User: A tryptophan lies among tyrosines on the strands of this target, a DUF2787 domain-containing protein from Gammaproteobacteria. The design facing it is a 93-residue minibinder.

Target: MSLPILNNDILPLSNELQVRLCASLELCAIPEDAKRIALNFRDTQYYQTGKGPHPIEIHLARDSTACPWHIAVMASFAYPTELSTQMEVQLYFNFRHGWFYQPDIERCDLDQPEVIEPFQSWDKAFVNLLNNKGFNQLTLTVLKTLLP

Starting binder: MSRKYSRAEKRARVREVLRIYKKSLSSKYPSNENLQIAFLEAYFILDDDDDDGLDFNERAQELFEELFDLIMKGEFNSPRAKEVFEELEAAIA

Folding the sequences together gives this model.
């Protein structure tokens, strides 16, 4: 039985995004001792062509196997120019520490009013991609375990 | 000044991202995305105020900054990145 992903009070996800992330998590085989995991939503064609949906990675964390998951970080990536060979983080929402970051803009607190509109736009775009099969691959990476 | 991280918290965070780095290199398909996310977190923790980053070890600070730059350039799997990782791991042991 999978535990739900908790929303947060600072910058809440839409109900639809929360539901979709919980559904995506249910598709994953999560080791019992996993404490921090990364879910990476991608279109593999974007890595080859630079066209299509940008990859999104979500880090989930929990204190114990009895605790629900909470969102530590949500981020999206893009090639910065048509000639780039390396993706760079484009939007970075760190819920654990309360940070918002974009390239070329100084990091700010996640609770600043200026973060709301970019986050809500990003949330809607992510939901739209999930609803319309915009990603062809979901990967899970275990980043931290309760045991060594 | 809003938030300070103790010397122990900074050291623990660096050790955590080094474990993530090592695990990522051993995966069948290493990915830069989870490394960028994790190393940005550590970078901001180390640079959260006017204090030196790894104020317990200037050599470790230099090595962390170099590894960070390599990861952000997508050169996480280069010989230089692996060399810097090993030196950093030893420096904070």
């Amino acid at each position: 039985m999978s535990l739900p992903i908790l929303n947060n009070d600072i910058l809440p996800l839409s109900n639809e995004l929360q539901v979709r992330l919980c559904a995506s998590l249910e598709l994953c085989a999560i080791p019992e001792d996993a404490k921090r995991i990364a879910l990476n939503f991608r279109d593999t064609q974007y890595y080859q062509t630079g066209k299509g949906p940008h990859p999104i990675e979500i880090h989930l964390a929990r204190d114990s196997t009895a605790c629900p998951w909470h969102i530590a970080v949500m981020a999206s990536f893009a090639y910065p120019t048509e000639l780039s060979t390396q993706m760079e983080v484009q939007l970075y929402f760190n819920f654990r520490h309360g940070w918002f970051y974009q390239p070329d803009i100084e990091r700010c607190d996640l609770d600043q009013p200026e973060v709301i509109e970019p986050f809500q736009s990003w949330d809607k775009a992510f939901v739209n991609l999930l609803n319309n099969k915009g990603f062809n691959q979901l990967t899970l990476t275990v980043l931290k375990t309760l045991l060594p | 000044m809003s938030r300070k991280y103790s010397r122990a918290e900074k050291r623990a965070r660096v050790r955590e991202v080094l474990r993530i780095y090592k695990k990522s290199l051993s995966s069948k398909y290493p990915s830069n995305e989870n490394l960028q996310i994790a190393f940005l977190e550590a970078y901001f923790i180390l640079d959260d105020d006017d204090d030196d980053g790894l104020d317990f070890n200037e050599r470790a600070q230099e090595l962390f900054e170099e590894l960070f730059d390599l990861i952000m350039k997508g050169e996480f799997n280069s010989p230089r990145a692996k060399e810097v990782f090993e030196e950093l791991e030893a420096a904070i042991a």

How should I read each outcome?

Reply: Every structure and verdict reflects how a prediction model sees the interface, and none is a laboratory measurement. Each candidate is compared with the baseline, the best design so far. Edited positions are the binder's, and their contact partners are the target's.

User: What do K23L in helix 1 and E33R in helix 2 do?

Reply: Computed binding goes down. Leu23 cannot make the lysine's hydrogen bond to the Val142 backbone. Arg33 forms a salt bridge with Glu57, but loses the glutamate's hydrogen bond to Tyr47 and brings positive charge near Arg42. Either edit could be responsible.

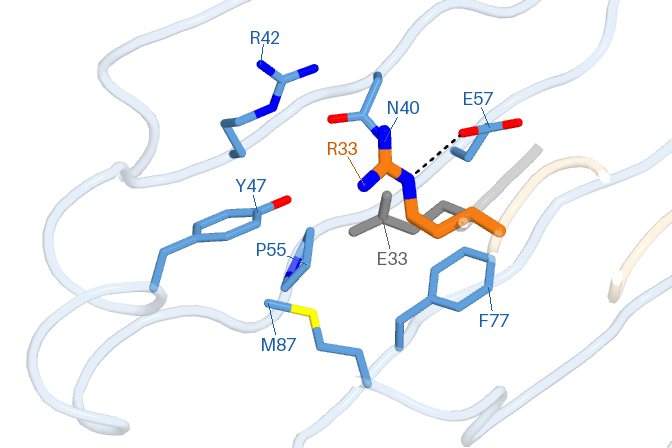
E33R near target Arg42, Tyr47 and Glu57, with the old side chain gray, the new orange and target residues blue. Each close-up shows one of several predicted models, with close polar atoms joined by dashes; the description keeps to bonds found in a majority of the models.

User: And Q36R in helix 2, with G74H in a loop?

Reply: The pair is inferior by the score. Binder Gln36 rests against Phe77 and hydrogen-bonds to the backbone of Met87 and Val89. Arginine holds only Met87, so it probably fits less well. Position 74 merely grazes the target either way.

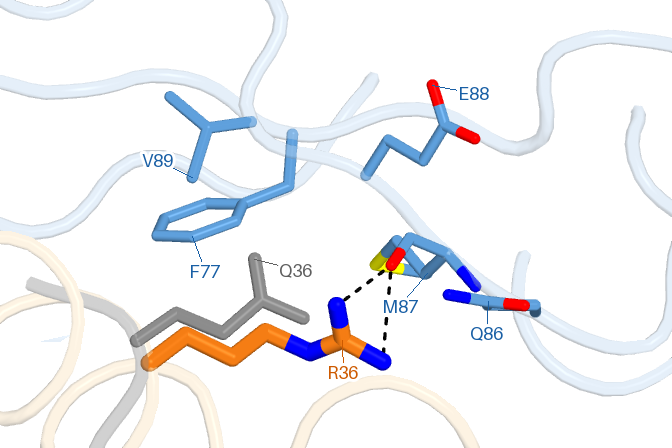
Q36R beside target Phe77, Met87 and Val89.

User: How about R3H in the N-terminal loop, with E41P in helix 2?

Reply: Computed binding falls sharply, and the binder cannot be placed reliably. Arg3 only brushes His97, whereas Glu41 forms a salt bridge with target Arg36 and hydrogen-bonds to His97. Proline removes that charge and tends to disrupt helices, making it the likelier cause.

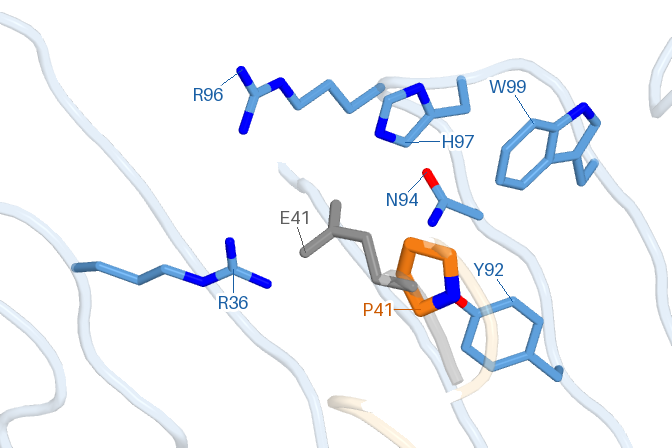
E41P with target Arg36, Tyr92 and His97.

User: What about E33Q with E41L?

Reply: Computed binding goes down. Gln33 keeps the hydrogen bond to Tyr47 and adds one to Asn40. Leu41 lies against His97 and Trp99 but gives up the glutamate's salt bridge and hydrogen bonds, which may outweigh that gain.

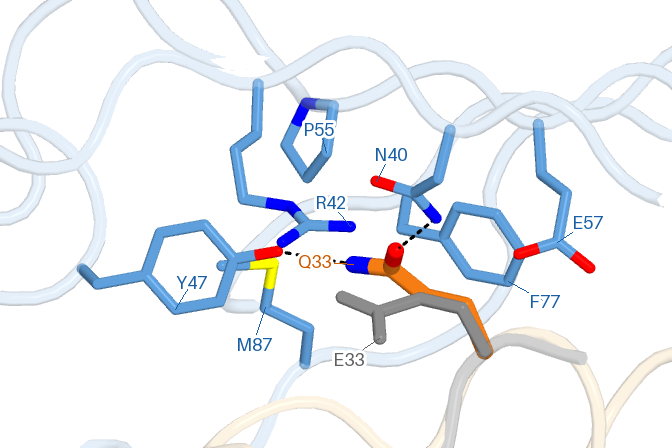
E33Q near target Asn40, Tyr47 and Phe77.

User: How do N34D and L40F, both in helix 2, fare?

Reply: They are far inferior by the score. Asn34 touches Leu143, while aspartate loses that contact and puts negative charge beside Glu57. Phe40 meets Val89, Tyr92 and Tyr101, just as leucine does. Repulsion is a plausible explanation, though the bulkier ring may contribute.

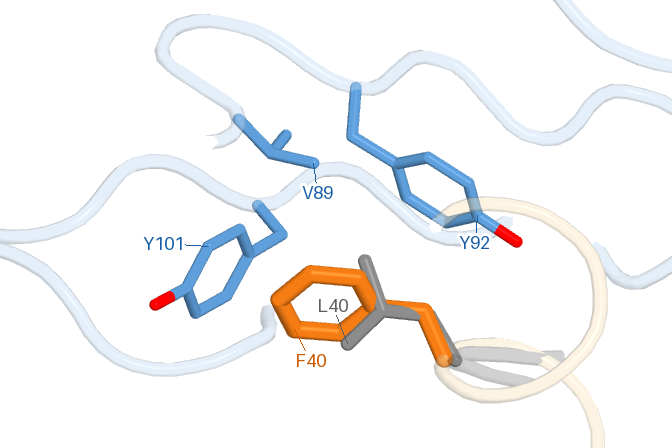
L40F against target Val89, Tyr92 and Tyr101.

User: And V14A in helix 1, with F44A in helix 2?

Reply: Computed binding drops steeply, with no trustworthy arrangement of the complex. Phe44 nestles against Trp99, Tyr101 and Arg107, a surface that alanine is presumably too small to cover. Val14 has no lasting target contact, but shrinking it could affect the binder's fold.

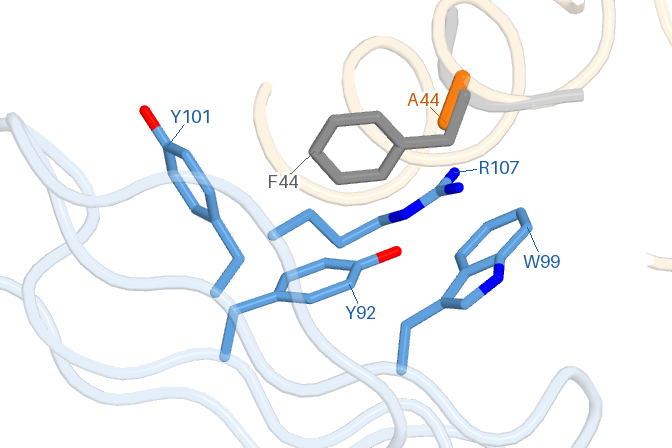
F44A laid onto the earlier design's pose, near target Trp99, Tyr101 and Arg107.

User: What about S31Q, in the loop before helix 2, with E33L?

Reply: Computed binding goes up, and this candidate becomes the baseline. Ser31 hardly reaches Arg42, but the longer glutamine lies along Tyr47, Gln86 and Met87. It hydrogen-bonds to Tyr79, Gln86 and the backbone of Thr85 and Met87. Leu33 trades the glutamate's bond to Tyr47 for nonpolar contact with Pro55, Phe77 and Met87. Both look well matched to their surroundings, and the credit cannot be divided.

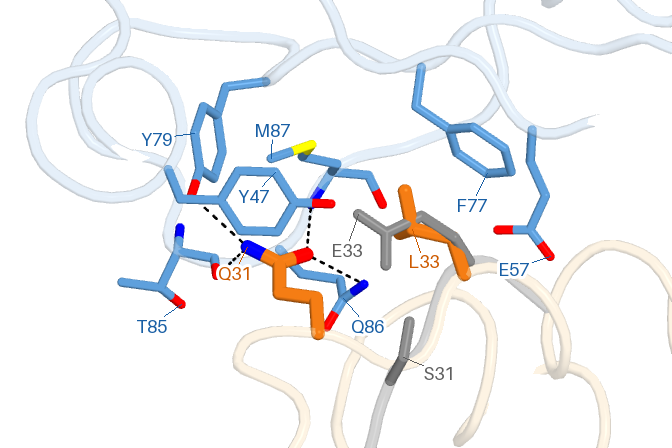
E33L and S31Q among target Tyr47, Phe77, Gln86 and Met87.

User: How does F44Y do, with D69Q in helix 4?

Reply: By the score, it is much inferior. Tyr44 keeps Trp99, Tyr101 and Arg107 but loses Tyr92, which phenylalanine touches in this baseline. Position 69 stays clear of the target. The added hydroxyl may be awkward here, though the contacts hardly explain so large a fall.

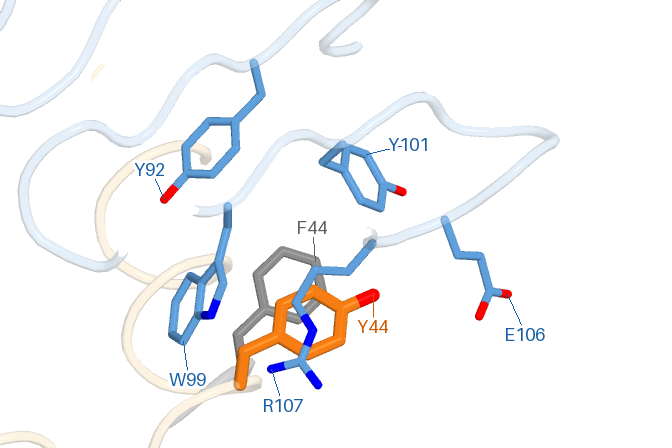
F44Y near target Tyr92, Trp99 and Tyr101.

User: And L33V with F44T?

Reply: Computed binding plunges, and the model finds no convincing placement. Valine shortens the side chain meeting Pro55, Phe77 and Met87, while threonine removes the ring beside Trp99. Both ends of the helix's contact surface probably lose their grip.

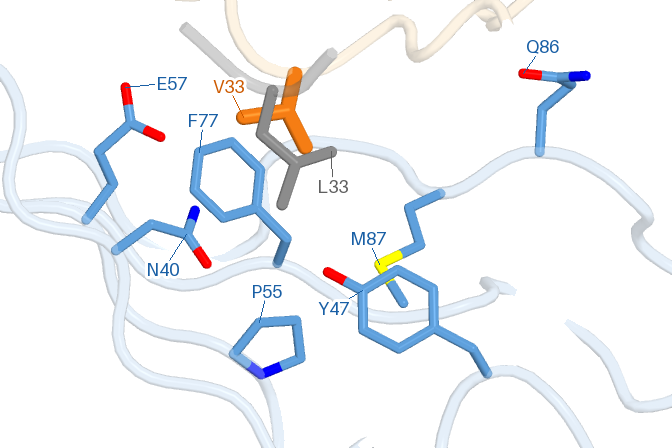
L33V with target Pro55, Phe77 and Met87.

User: What happens with I37M and E41D, both in helix 2?

Reply: Computed binding goes far down, leaving the binder's position uncertain. Ile37 sits against Glu57, His59, Val73, Ala75 and Phe77, where flexible methionine may fit less snugly. Aspartate keeps the charge of Glu41 but may be too short to reach target Arg36, Asn94 and His97.

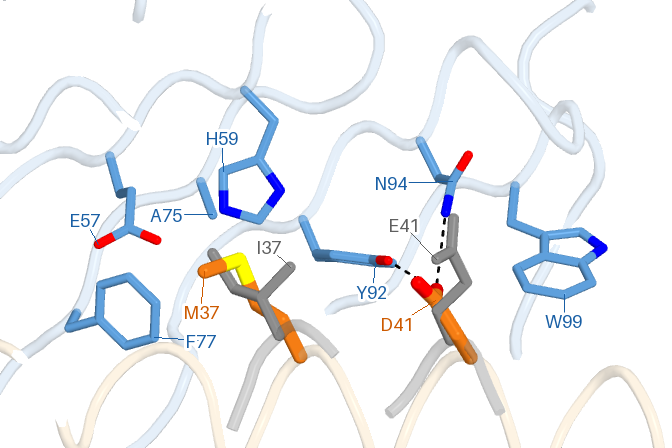
I37M and E41D near target His59, Phe77 and Asn94.

User: What about Y5D in the N-terminal loop, with E41P?

Reply: This pair is far inferior by the score and yields no dependable complex. Aspartate removes the tyrosine ring that touches and hydrogen-bonds to His97. Proline again strips position 41 of its polar contacts, and the repeated outcome casts suspicion on it.

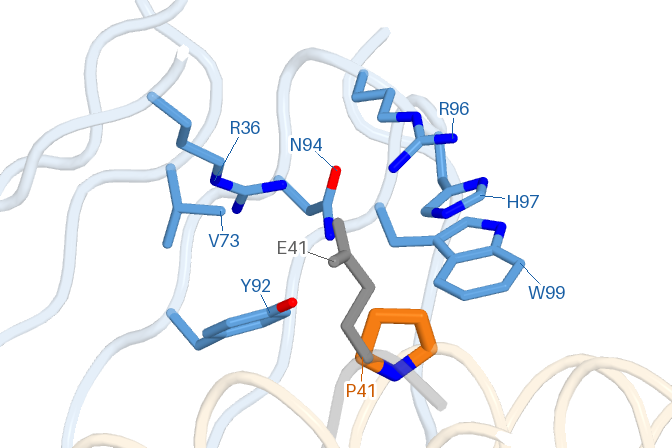
E41P beside target Arg36, Asn94 and His97.

User: And Q31D with L33I?

Reply: Computed binding declines heavily. Asp31 gains a salt bridge with Arg42 and a hydrogen bond to Tyr47, but abandons the glutamine's bonds to Tyr79 and the Thr85 to Met87 loop. Ile33 keeps Pro55 and Phe77, exchanging Met87 for Glu57. Losing hold of that loop seems the larger cost.

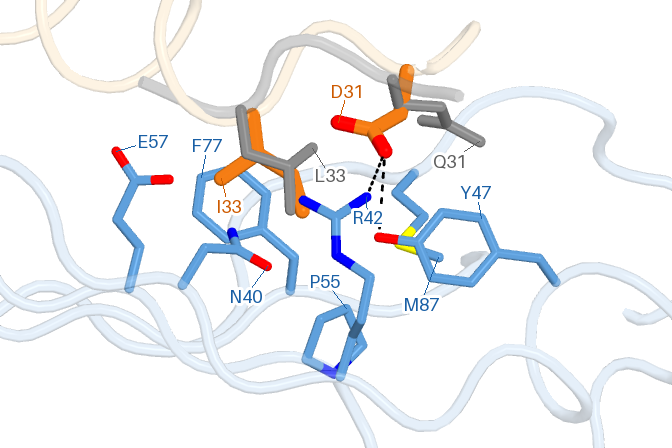
L33I and Q31D near target Arg42, Tyr47 and Met87.

User: How about Y5F with N34T?

Reply: The candidate is superior by the score, so both edits enter the baseline. Phe5 loses the hydrogen bond to His97 but touches both His97 and Trp99. Thr34 lets go of Leu143 and hydrogen-bonds to Glu57, which asparagine holds through a backbone bond. Binder Glu41 also switches its salt bridge from target Arg36 to Arg96. Broader aromatic contact and an uncharged partner for Glu57 could each help.

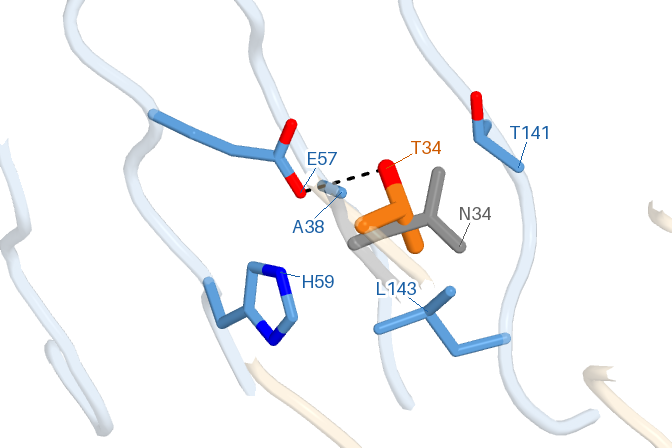
N34T near target Glu57, His59 and Leu143.

User: What do R13W in helix 1 and L40M do?

Reply: Computed binding holds about level, and the baseline stands. Trp13 replaces a positive charge near target Arg36 and Arg96 with a ring against Arg96 and His97. Met40 keeps Tyr92 and Tyr101 and adds Val89. These apparent gains bring no clear benefit, which the contacts leave unexplained.

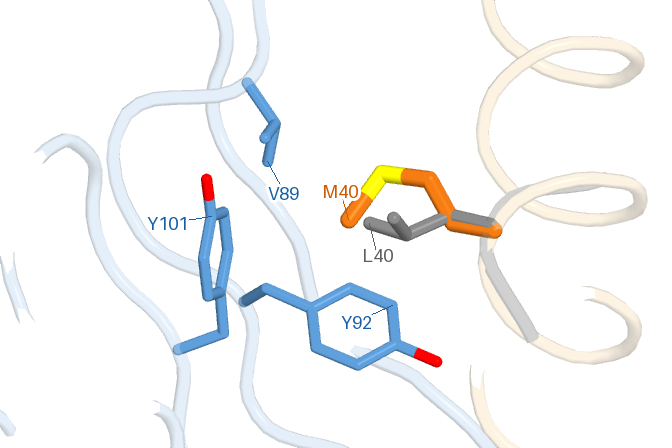
L40M against target Val89, Tyr92 and Tyr101.

User: And Q31L with I37W?

Reply: Computed binding goes down a long way, and no credible docking emerges. Leucine's side chain cannot make the glutamine's hydrogen bonds to the target loop. Tryptophan may also be too large for the isoleucine's place among His59, Val73, Ala75 and Phe77.

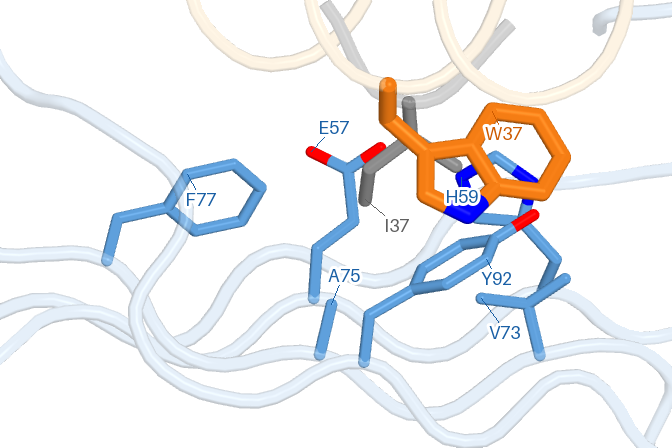
I37W among target His59, Val73, Ala75 and Phe77.

User: What about L33I with F44W?

Reply: The score is essentially unchanged, so neither edit is kept. Trp44 retains the phenylalanine's partners, Tyr92, Trp99, Tyr101 and Arg107. Ile33 again swaps Met87 for Glu57. Its apparent tolerance here suggests that Q31D drives the fall when those two are paired.

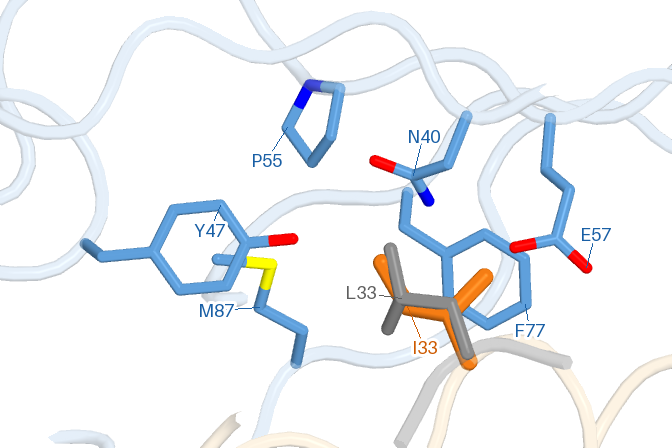
L33I near target Pro55, Glu57 and Phe77.

User: And R3W with F5W?

Reply: Computed binding barely moves, and the baseline stays. Arg3 touches Trp99 but sits near the like-charged Arg107, and tryptophan drops both interactions. Trp5 keeps His97 while losing Trp99. Relieved repulsion may offset the lost contact.

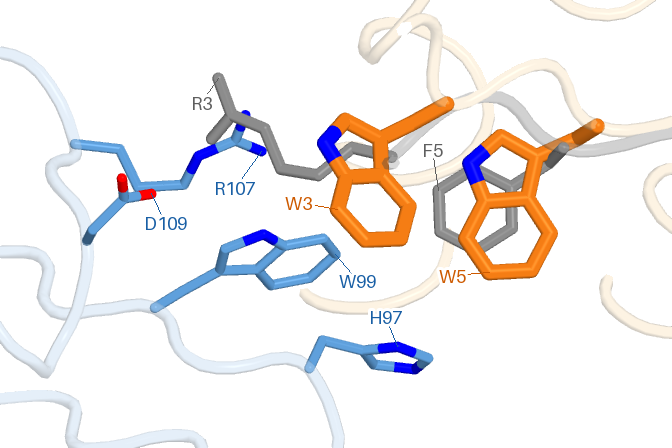
F5W and R3W near target His97, Trp99 and Arg107.

User: Which design is best overall?

Reply: The one carrying Y5F, S31Q, E33L and N34T. It is far superior to the start by the score, and its interface is predicted with confidence.

Final binder: MSRKFSRAEKRARVREVLRIYKKSLSSKYPQNLTLQIAFLEAYFILDDDDDDGLDFNERAQELFEELFDLIMKGEFNSPRAKEVFEELEAAIA

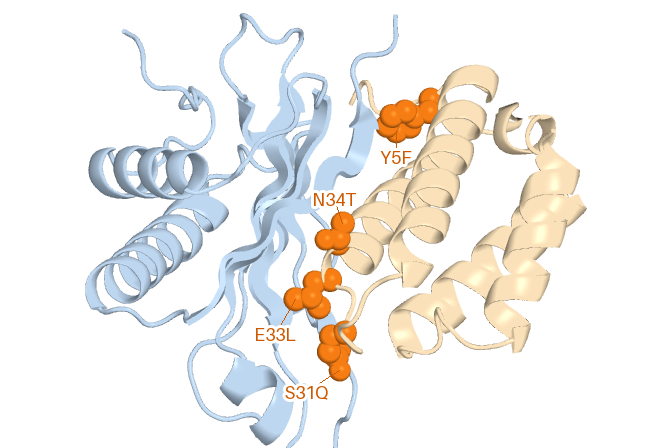
The final complex, with the target pale blue, the binder pale orange and side chains that differ from the start as orange spheres.

User: What does this target want from a binder?

Reply: The predictions favor a helix laying nonpolar side chains across the target's strands, with polar anchors alongside. Because the edits come in pairs, each preference is an inference.

On the binder, that means leucine or isoleucine at 33 against Pro55 and Phe77, isoleucine at 37 by Val73 and Ala75, and leucine or methionine at 40 by Tyr92 and Tyr101. Position 44 suits phenylalanine or tryptophan beside Trp99, and position 5 an aromatic ring against His97. The favored polar residues are Gln31 and Gln36 for the target's Met87 loop, Thr34 for Glu57, and Glu41 for Asn94 and the nearby arginines.

The predictions argue against replacing Gln31 with aspartate or leucine, putting arginine at 33 or 36, or placing negative charge at 34. They also disfavor methionine or tryptophan at 37, proline, leucine or aspartate at 41, and small residues or tyrosine at 44.